Q: The target, an Asp23/Gls24 family envelope stress response protein from Chloroflexota, offers a strand edge beside a helix. How can a binder satisfy polar backbone groups while covering both greasy and charged side chains? We start from a 69-residue minibinder.

Target: MGQERIGKVVISPRVLKTIARLTALSNPDVVRLALPGLFKFHIPSGGVAVRVEGNTVSINLHIVANARANMYELGRNIQKEITRAIQNIVGMQVKEVNVYIEGVGKSRSAS

Starting binder: EPLPANFVLVQLPGSDRAAVRRAVRQAREALARAPDDEPVVPFPIVLRDRDTGREIPVGRAPDLDALLD

The two are predicted to dock like this:
């Protein structure tokens, strides 16, 4: 639908970060978000950085993955899931989703 | 030089050679299996050595061979 948006909707970066975070955590191969102070490299607060340019969103996501996962397929699946979630929930376009798999761990559901 | 959009970066301890070999094999298999009728989005895989910060971009198969050496 090529309609102009009437009435400016201001989507908080916090809402976008929350969508990305919850979407990533819904994937069973994501053990947790990577948090500051657990790794040698700088990681954004909450494991997610978001940049908004008009109606377009760029997302950097930092996770700890299940050691048994295929890291390539996991990263790609997360990219697709987050893109779909942002588009469906807030109607914004997603320019990129960059995935940093900072480490590996054991999923508690793997028992 | 900036990474291309939609990269997947995997950080591993470089001393864990088994983990590195596994990651390289997974990337190699996924790139080799990409179907022709699906949009081939050669998203770059970047392997980062956790201890040194060295990043090795992994694209097509020749880059993967360099990691095994």
């Amino acid at each position: 639908m090529g309609q102009e948006r009437i009435g400016k909707v201001v989507i908080s970066p916090r809402v976008l970060k929350t969508i990305a975070r919850l979407t990533a955590l819904s994937n069973p191969d994501v053990v947790r978000l990577a948090l500051p102070g657990l790794f040698k490299f700088h990681i954004p607060s909450g494991g997610v950085a978001v940049r908004v340019e008009g109606n377009t969103v760029s997302i950097n996501l930092h996770i700890v993955a299940n050691a048994r996962a295929n890291m390539y397929e996991l990263g790609r699946n997360i990219q697709k899931e987050i893109t779909r979630a942002i588009q469906n929930i807030v109607g914004m376009q997603v320019k990129e989703v960059n995935v940093y798999i900072e480490g590996v761990g054991k999923s508690r559901s793997a028992s | 030089e900036p990474l291309p959009a939609n990269f997947v970066l995997v950080q591993l301890p470089g001393s864990d050679r088994a983990a590195v070999r596994r990651a390289v094999r997974q990337a190699r298999e996924a790139l080799a299996r990409a179907p022709d009728d699906e949009p081939v989005v050669p998203f770059p895989i970047v392997l980062r050595d956790r201890d040194t910060g060295r990043e090795i971009p992994v694209g097509r198969a020749p880059d993967l061979d360099a990691l095994l050496d």

A: The binder's first strand and preceding loop hydrogen-bond along target V97 to I101, while its helix and second strand meet target Y72. All structures and binding effects here are computed, not measured.

Q: What do L12V, R50A and I56V do? Of these binder residues, only loop residue R50 steadily touches the target, at F41.

A: Predicted affinity rises, and this design becomes the running best. A50 only grazes F41, and V12 and V56 make no lasting contact, so the contacts leave the gain unexplained.

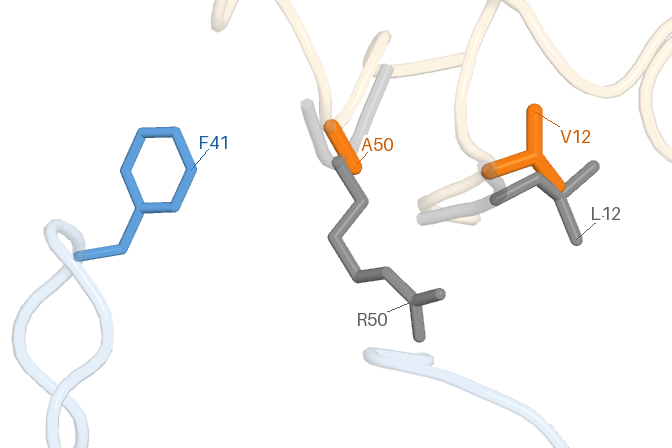
R50A and L12V are shown with target F41, with old side chains gray, new ones orange and target residues blue. Only one of the repeated predictions is pictured each time, with dashes for its possible hydrogen bonds; the text goes by what most predictions agree on, which may be fewer bonds.

Q: What about F7Y and R48Y? Loop residue F7 lies against target N98 and Y100, while strand residue R48 meets target F41 and forms a salt bridge with E102.

A: The calculation strongly disfavors the pair and finds no reliable pose. Tyrosine cannot supply arginine's positive charge, though the added hydroxyl at position 7 may also matter.

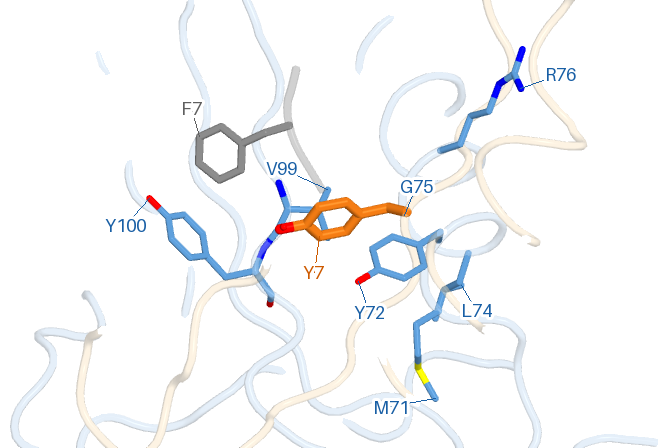
F7Y is overlaid on the earlier pose, near target Y72, G75, V99 and Y100.

Q: And R33K with A50P? Helix residue R33 brushes target E73, and A50 brushes target F41.

A: They are expected to hurt. K33 gains a salt bridge to E73, but binder R48 loses its bridge to target E102. Proline may distort the loop near R48.

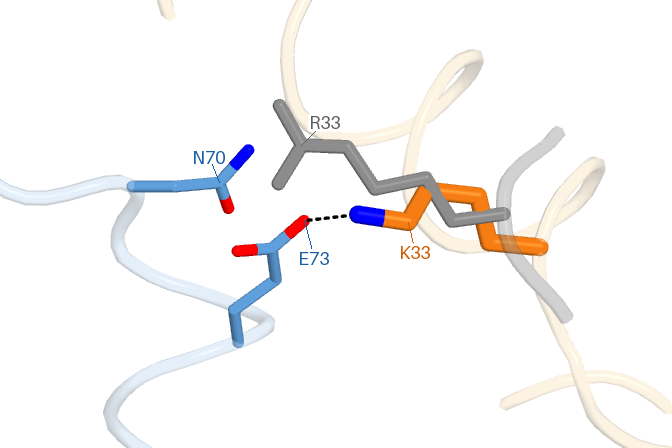
R33K is shown with target N70 and E73.

Q: How do F7R, A27V and E38D fare? F7 covers target Y100, helix residue A27 meets target Y72, and loop residue E38 grazes target R76.

A: Predicted affinity falls sharply, and the pose is uncertain. Arginine may replace the aromatic ring poorly, or valine may crowd Y72.

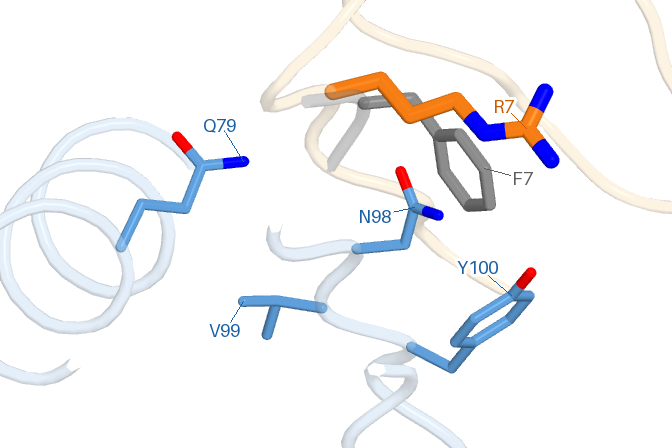
F7R is shown with target Q79, N98, V99 and Y100.

Q: Take N6T and A50E. Loop residue N6 touches target E96 and hydrogen-bonds to the backbone of target V97; A50 is at the fringe by target F41.

A: These are predicted to be very damaging, leaving no dependable pose. Threonine lacks asparagine's amide, and glutamate might be repelled by target E102.

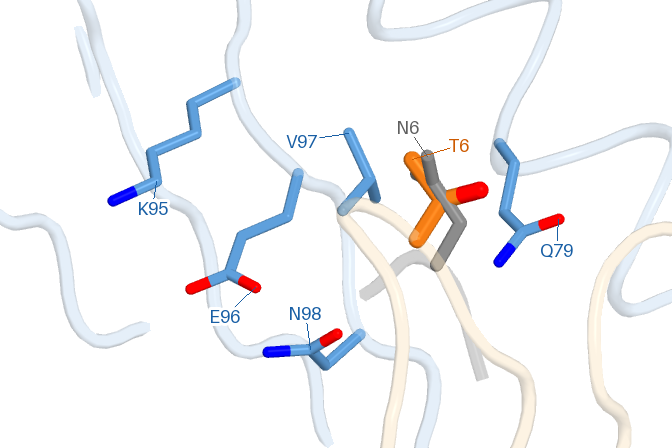
N6T is shown with target Q79, E96, V97 and N98.

Q: Consider F7L, L9W, R48N and G53V. F7 and strand residue L9 rest on target Y100, R48 pairs with target E102, and G53 skims target F41.

A: The set is heavily disfavored by the calculation, with no trustworthy placement. Added bulk on the pairing strand and the lost charge are both plausible causes.

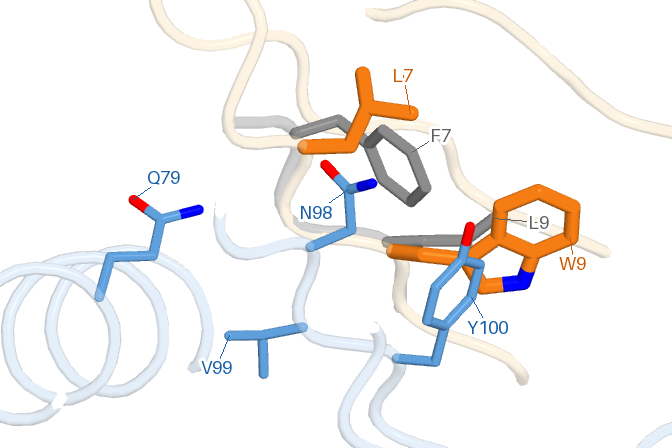
F7L and L9W are shown with target N98, V99 and Y100.

Q: What of F7Y, V10W, I45N and G53W? F7 meets target Y100 and G53 skims F41. Strand residues V10 and I45 both touch target Y72, with V10 also reaching M71 and I101.

A: They are expected to hurt badly, and the binder cannot be placed with confidence. Tryptophan may overfill V10's space, while asparagine makes a greasy contact polar.

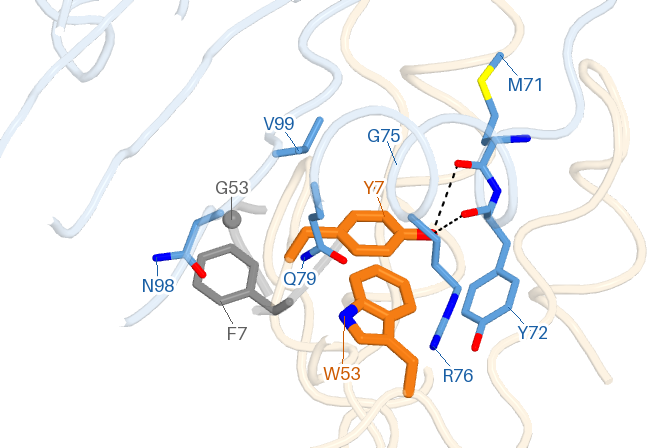
F7Y and G53W are shown with target residues including Y72, G75 and V99.

Q: Suppose F7L comes with E38R, replacing the ring against target N98 and Y100 and the acid near target R76.

A: Predicted affinity falls. L7 keeps the same partners, while R38 has no steady contact. Leucine may cover Y100 less well, or arginine may be repelled by R76.

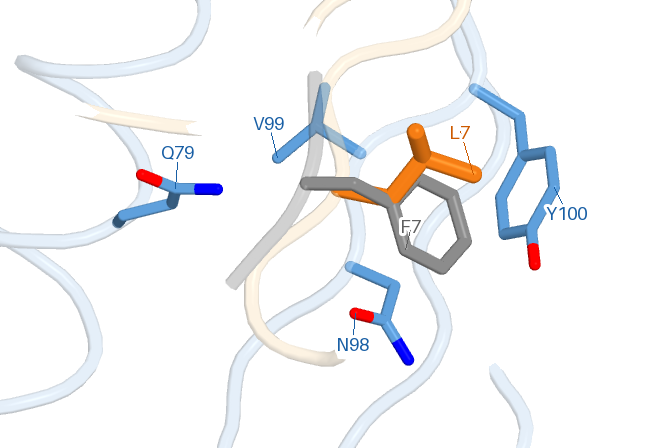
F7L is shown with target Q79, N98, V99 and Y100.

Q: How about V8R, Q11F, F43D and E55L? Strand residue V8 sits on target Y72 and G75, Q11 hydrogen-bonds to I101 and E102, and loop residue F43 covers Y72 and R76. E55 makes no steady contact.

A: This design is disfavored by the calculation. The pose shifts: R8 makes backbone bonds to target V97 and V99, F11 rests on I101 without the former hydrogen bonds, and D43 disengages. Lost packing against the target helix probably contributes.

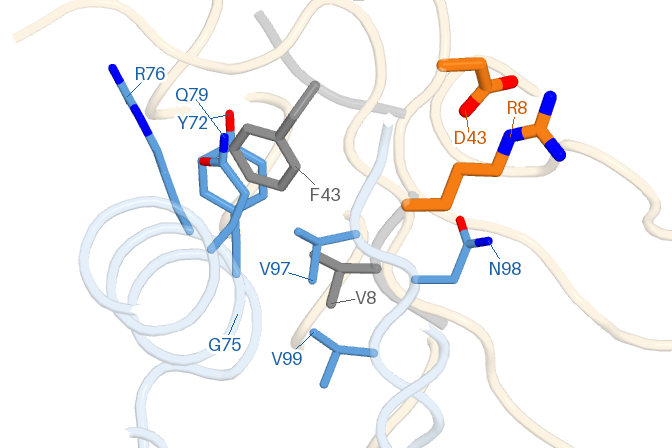
V8R and F43D are shown with target Y72, G75, R76, V97 and V99.

Q: And A5S, N6E, Q26Y and A50G? A5 and N6 touch target E96, helix residue Q26 hydrogen-bonds to the backbone of target A69 and M71, and A50 grazes F41.

A: A large fall in affinity is predicted, with the pose unresolved. Both amides are gone, and binder E6 would put like charge beside target E96.

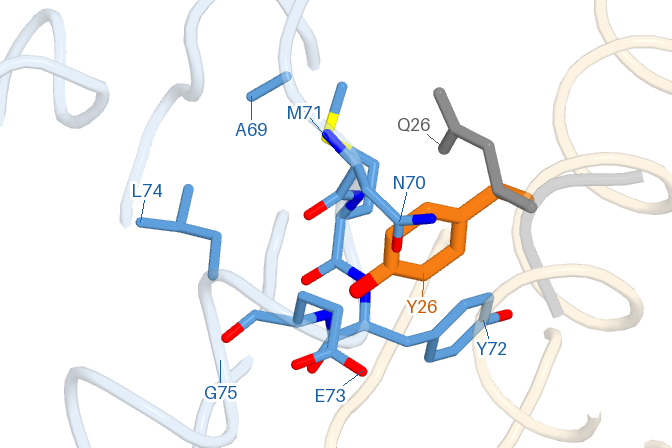
Q26Y is overlaid on the earlier pose, near target A69, N70, M71 and Y72.

Q: What happens with Q11S and I45P? Q11 hydrogen-bonds to target I101 and E102, and I45 leans on target Y72.

A: The pair is predicted to be advantageous and joins the running best. S11 keeps the backbone bond to I101 and still touches E102, so the hydrogen bonds to E102 appear dispensable. P45 stays against Y72, and its ring may stiffen that segment. Neither change is tested alone.

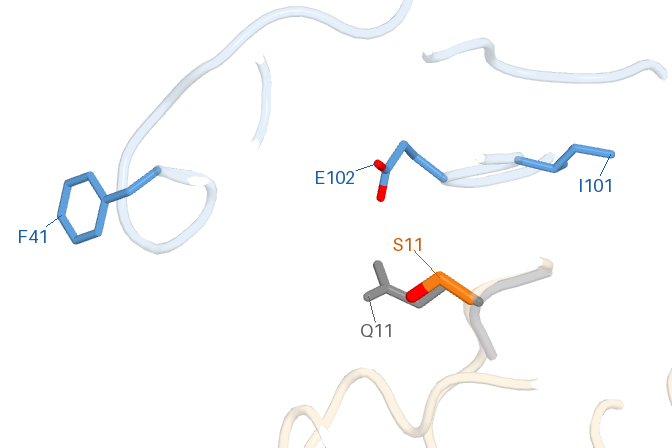
Q11S is shown with target F41, I101 and E102.

Q: Consider Q26S, A30R, E38D and L47I. Q26 bonds to the target backbone, helix residue A30 meets target Y72, and E38 and L47 graze target K80 and Y72, respectively.

A: Predicted affinity falls steeply, and no convincing pose emerges. Serine may be too short to reach the backbone, and arginine too large beside Y72.

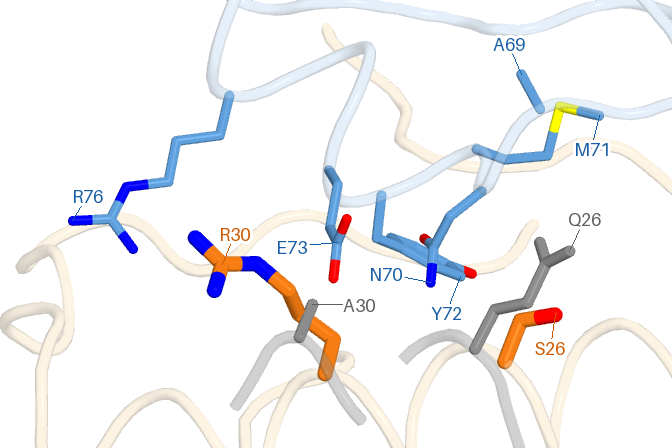
A30R and Q26S are overlaid on the earlier pose, near target A69, M71 and Y72.

Q: What about E29P, A30E, F43L and R48K? Helix residue E29 brushes target N70, A30 meets Y72, F43 covers R76, and R48 engages target H42 and E102.

A: They are predicted to be severely damaging, with the placement in doubt. Proline could break the binder helix, and glutamate may fit poorly against Y72.

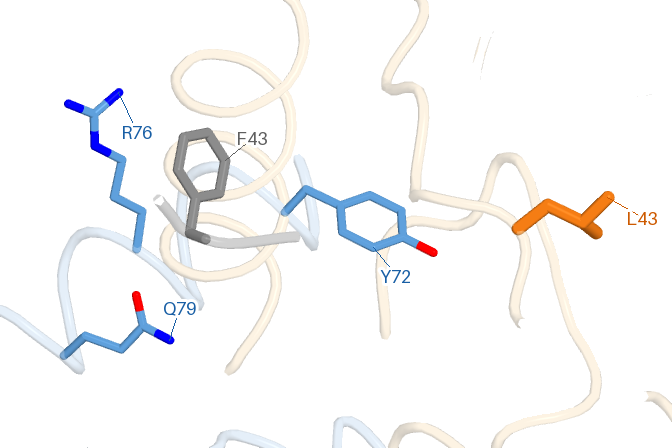
F43L is overlaid on the earlier pose, near target Y72, R76 and Q79.

Q: How do N6S, V8L, L9H and V58T fare? N6 bonds to target V97, V8 meets Y72 and G75, L9 rests on Y100, and loop residue V58 skims Y72.

A: The calculation disfavors them strongly and yields no reliable pose. Three changes fall along the pairing segment and may disturb it together.

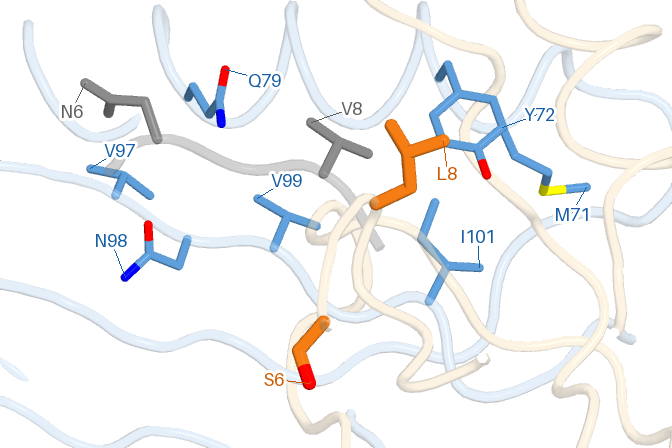
V8L and N6S are overlaid on the earlier pose, near target Y72, Q79, V97 and V99.

Q: And A5P with V8I? A5 touches target E96, and V8 touches target Y72 and G75.

A: These are predicted to be tolerated, with affinity about level, and the running best stands. P5 keeps its contact, and I8 extends to target R76 and Q79. Binder F7 loses its backbone bond to Q79, which may offset the extra packing.

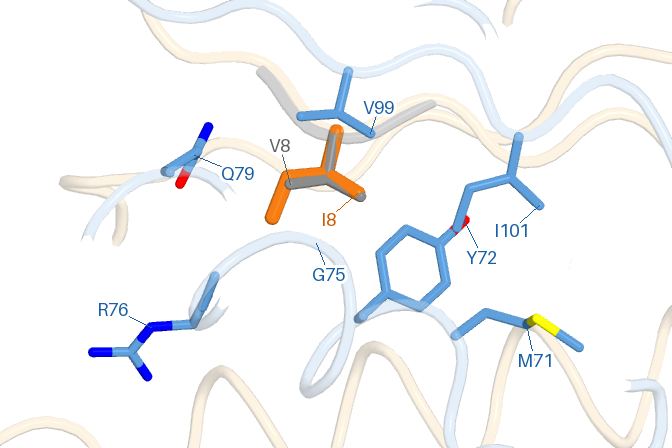
V8I is shown with target Y72, G75, R76 and Q79.

Q: Take V10I, S11L, V12L and E38D. V10 nestles against target M71, Y72 and I101, S11 meets I101 and E102, V12 has no steady partner, and E38 grazes K80.

A: The set is expected to hurt greatly. L11 keeps its partners and D38 gains salt bridges to target R76 and K80, but I10 retains only M71. Binder F43 leaves R76, and binder V46 loses its backbone bond to Y72. The new bridges apparently cannot compensate.

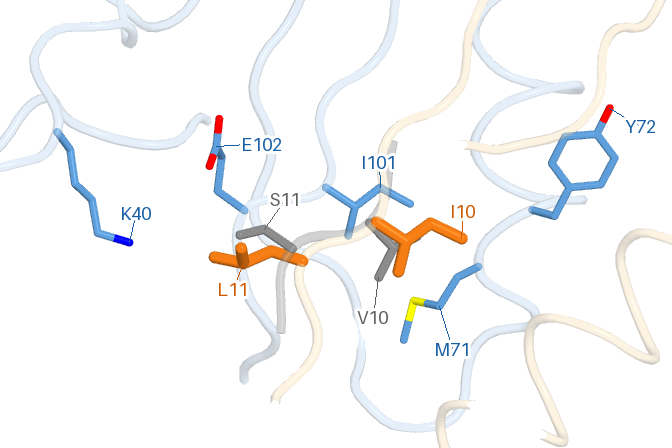
V10I and S11L are shown with target M71, Y72, I101 and E102.

Q: What do E1G, V8I, P39G and V41P do? V8 meets target Y72 and G75; the others are loop residues without steady target contacts.

A: Predicted affinity rises, making this the running best. I8 again reaches target R76 and Q79, and binder D51 bonds through backbone to target K40. Both also occur with A5P and V8I, without a gain, so the loop changes may contribute indirectly.

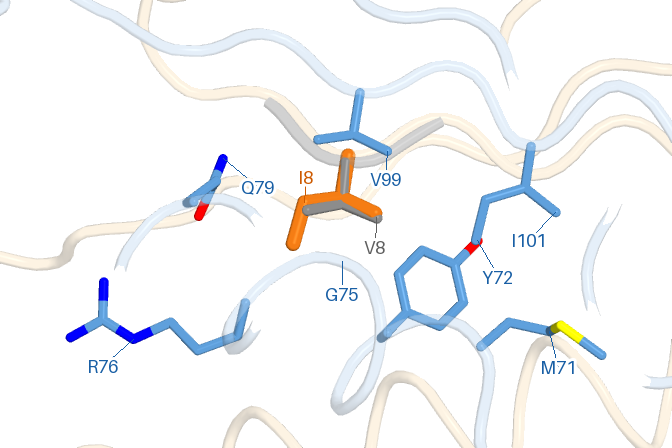
V8I is shown with target M71, Y72, G75, R76 and Q79.

Q: How about A23S, E29R, F43M and L47F? Helix residue A23 and strand residue L47 graze target Y72, E29 hydrogen-bonds to N70, and F43 covers R76.

A: A fall in affinity is predicted. S23 gains a hydrogen bond to Y72, but R29 only brushes N70 and F47 disengages. M43 still meets R76, though perhaps less well than a flat ring.

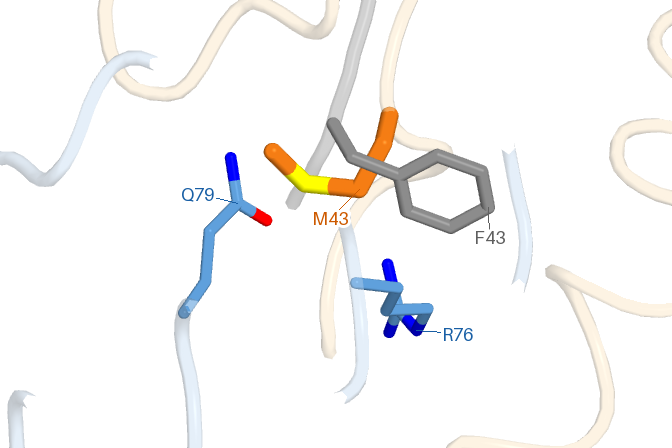
F43M is shown with target R76 and Q79.

Q: And I8K, R33Q, P45F and A50L? I8 lies along the target helix, R33 now bridges to target E73, P45 meets Y72, and A50 skims K40 and F41.

A: They are predicted to be highly damaging, with no credible pose. Lysine puts positive charge near target R76, glutamine cannot form the salt bridge, and phenylalanine may crowd Y72.

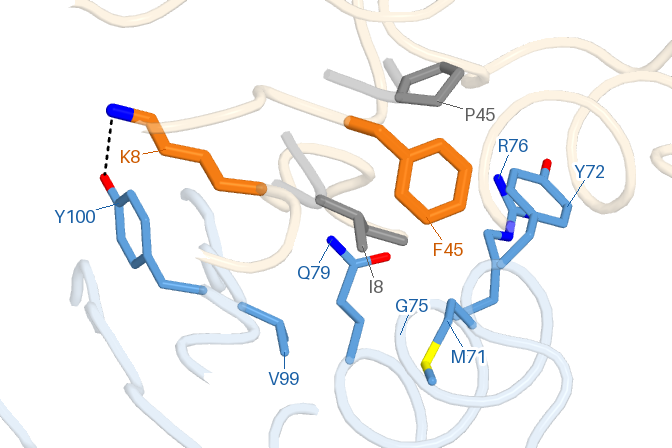
I8K and P45F are shown with target Y72, G75, R76 and Q79.

Q: Which design is best overall?

A: The one carrying E1G, V8I, Q11S, L12V, P39G, V41P, I45P, R50A and I56V. Its predicted affinity is far above the start's, and its modelled interface is confident.

Its sequence: GPLPANFILVSVPGSDRAAVRRAVRQAREALARAPDDEGVPPFPPVLRDADTGREVPVGRAPDLDALLD

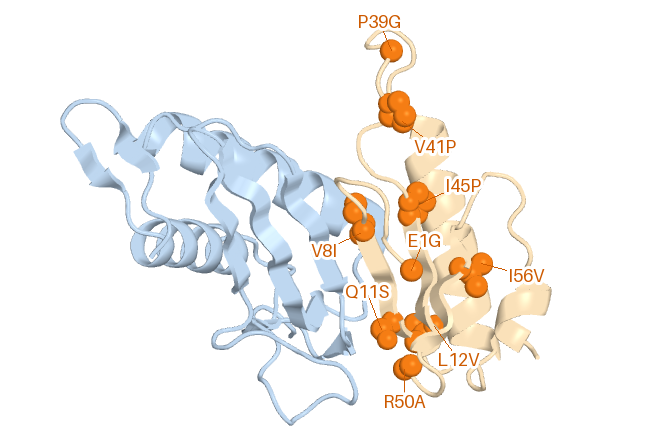
The final complex shows the target in pale blue, the binder in pale orange and the changed side chains as orange spheres.

Q: What does this target want from a binder?

A: The predictions favor backbone pairing from binder F7, L9 and S11 to target V99 and I101, with N6's amide reaching V97 and F7 and L9 covering Y100. Against the target helix, they favor valine or isoleucine at binder position 8, valine at 10, and compact A27, A30 and P45 around target Y72. Around the rim, binder Q26 and E29 supply hydrogen bonds, F43 covers target R76, and R33 and R48 pair with target E73 and E102.

They disfavor designs that put bulk or charge against Y72, replace N6, F7 or Q26, or trade packing for new salt bridges. Because every design combines changes, these preferences for individual positions remain inferences.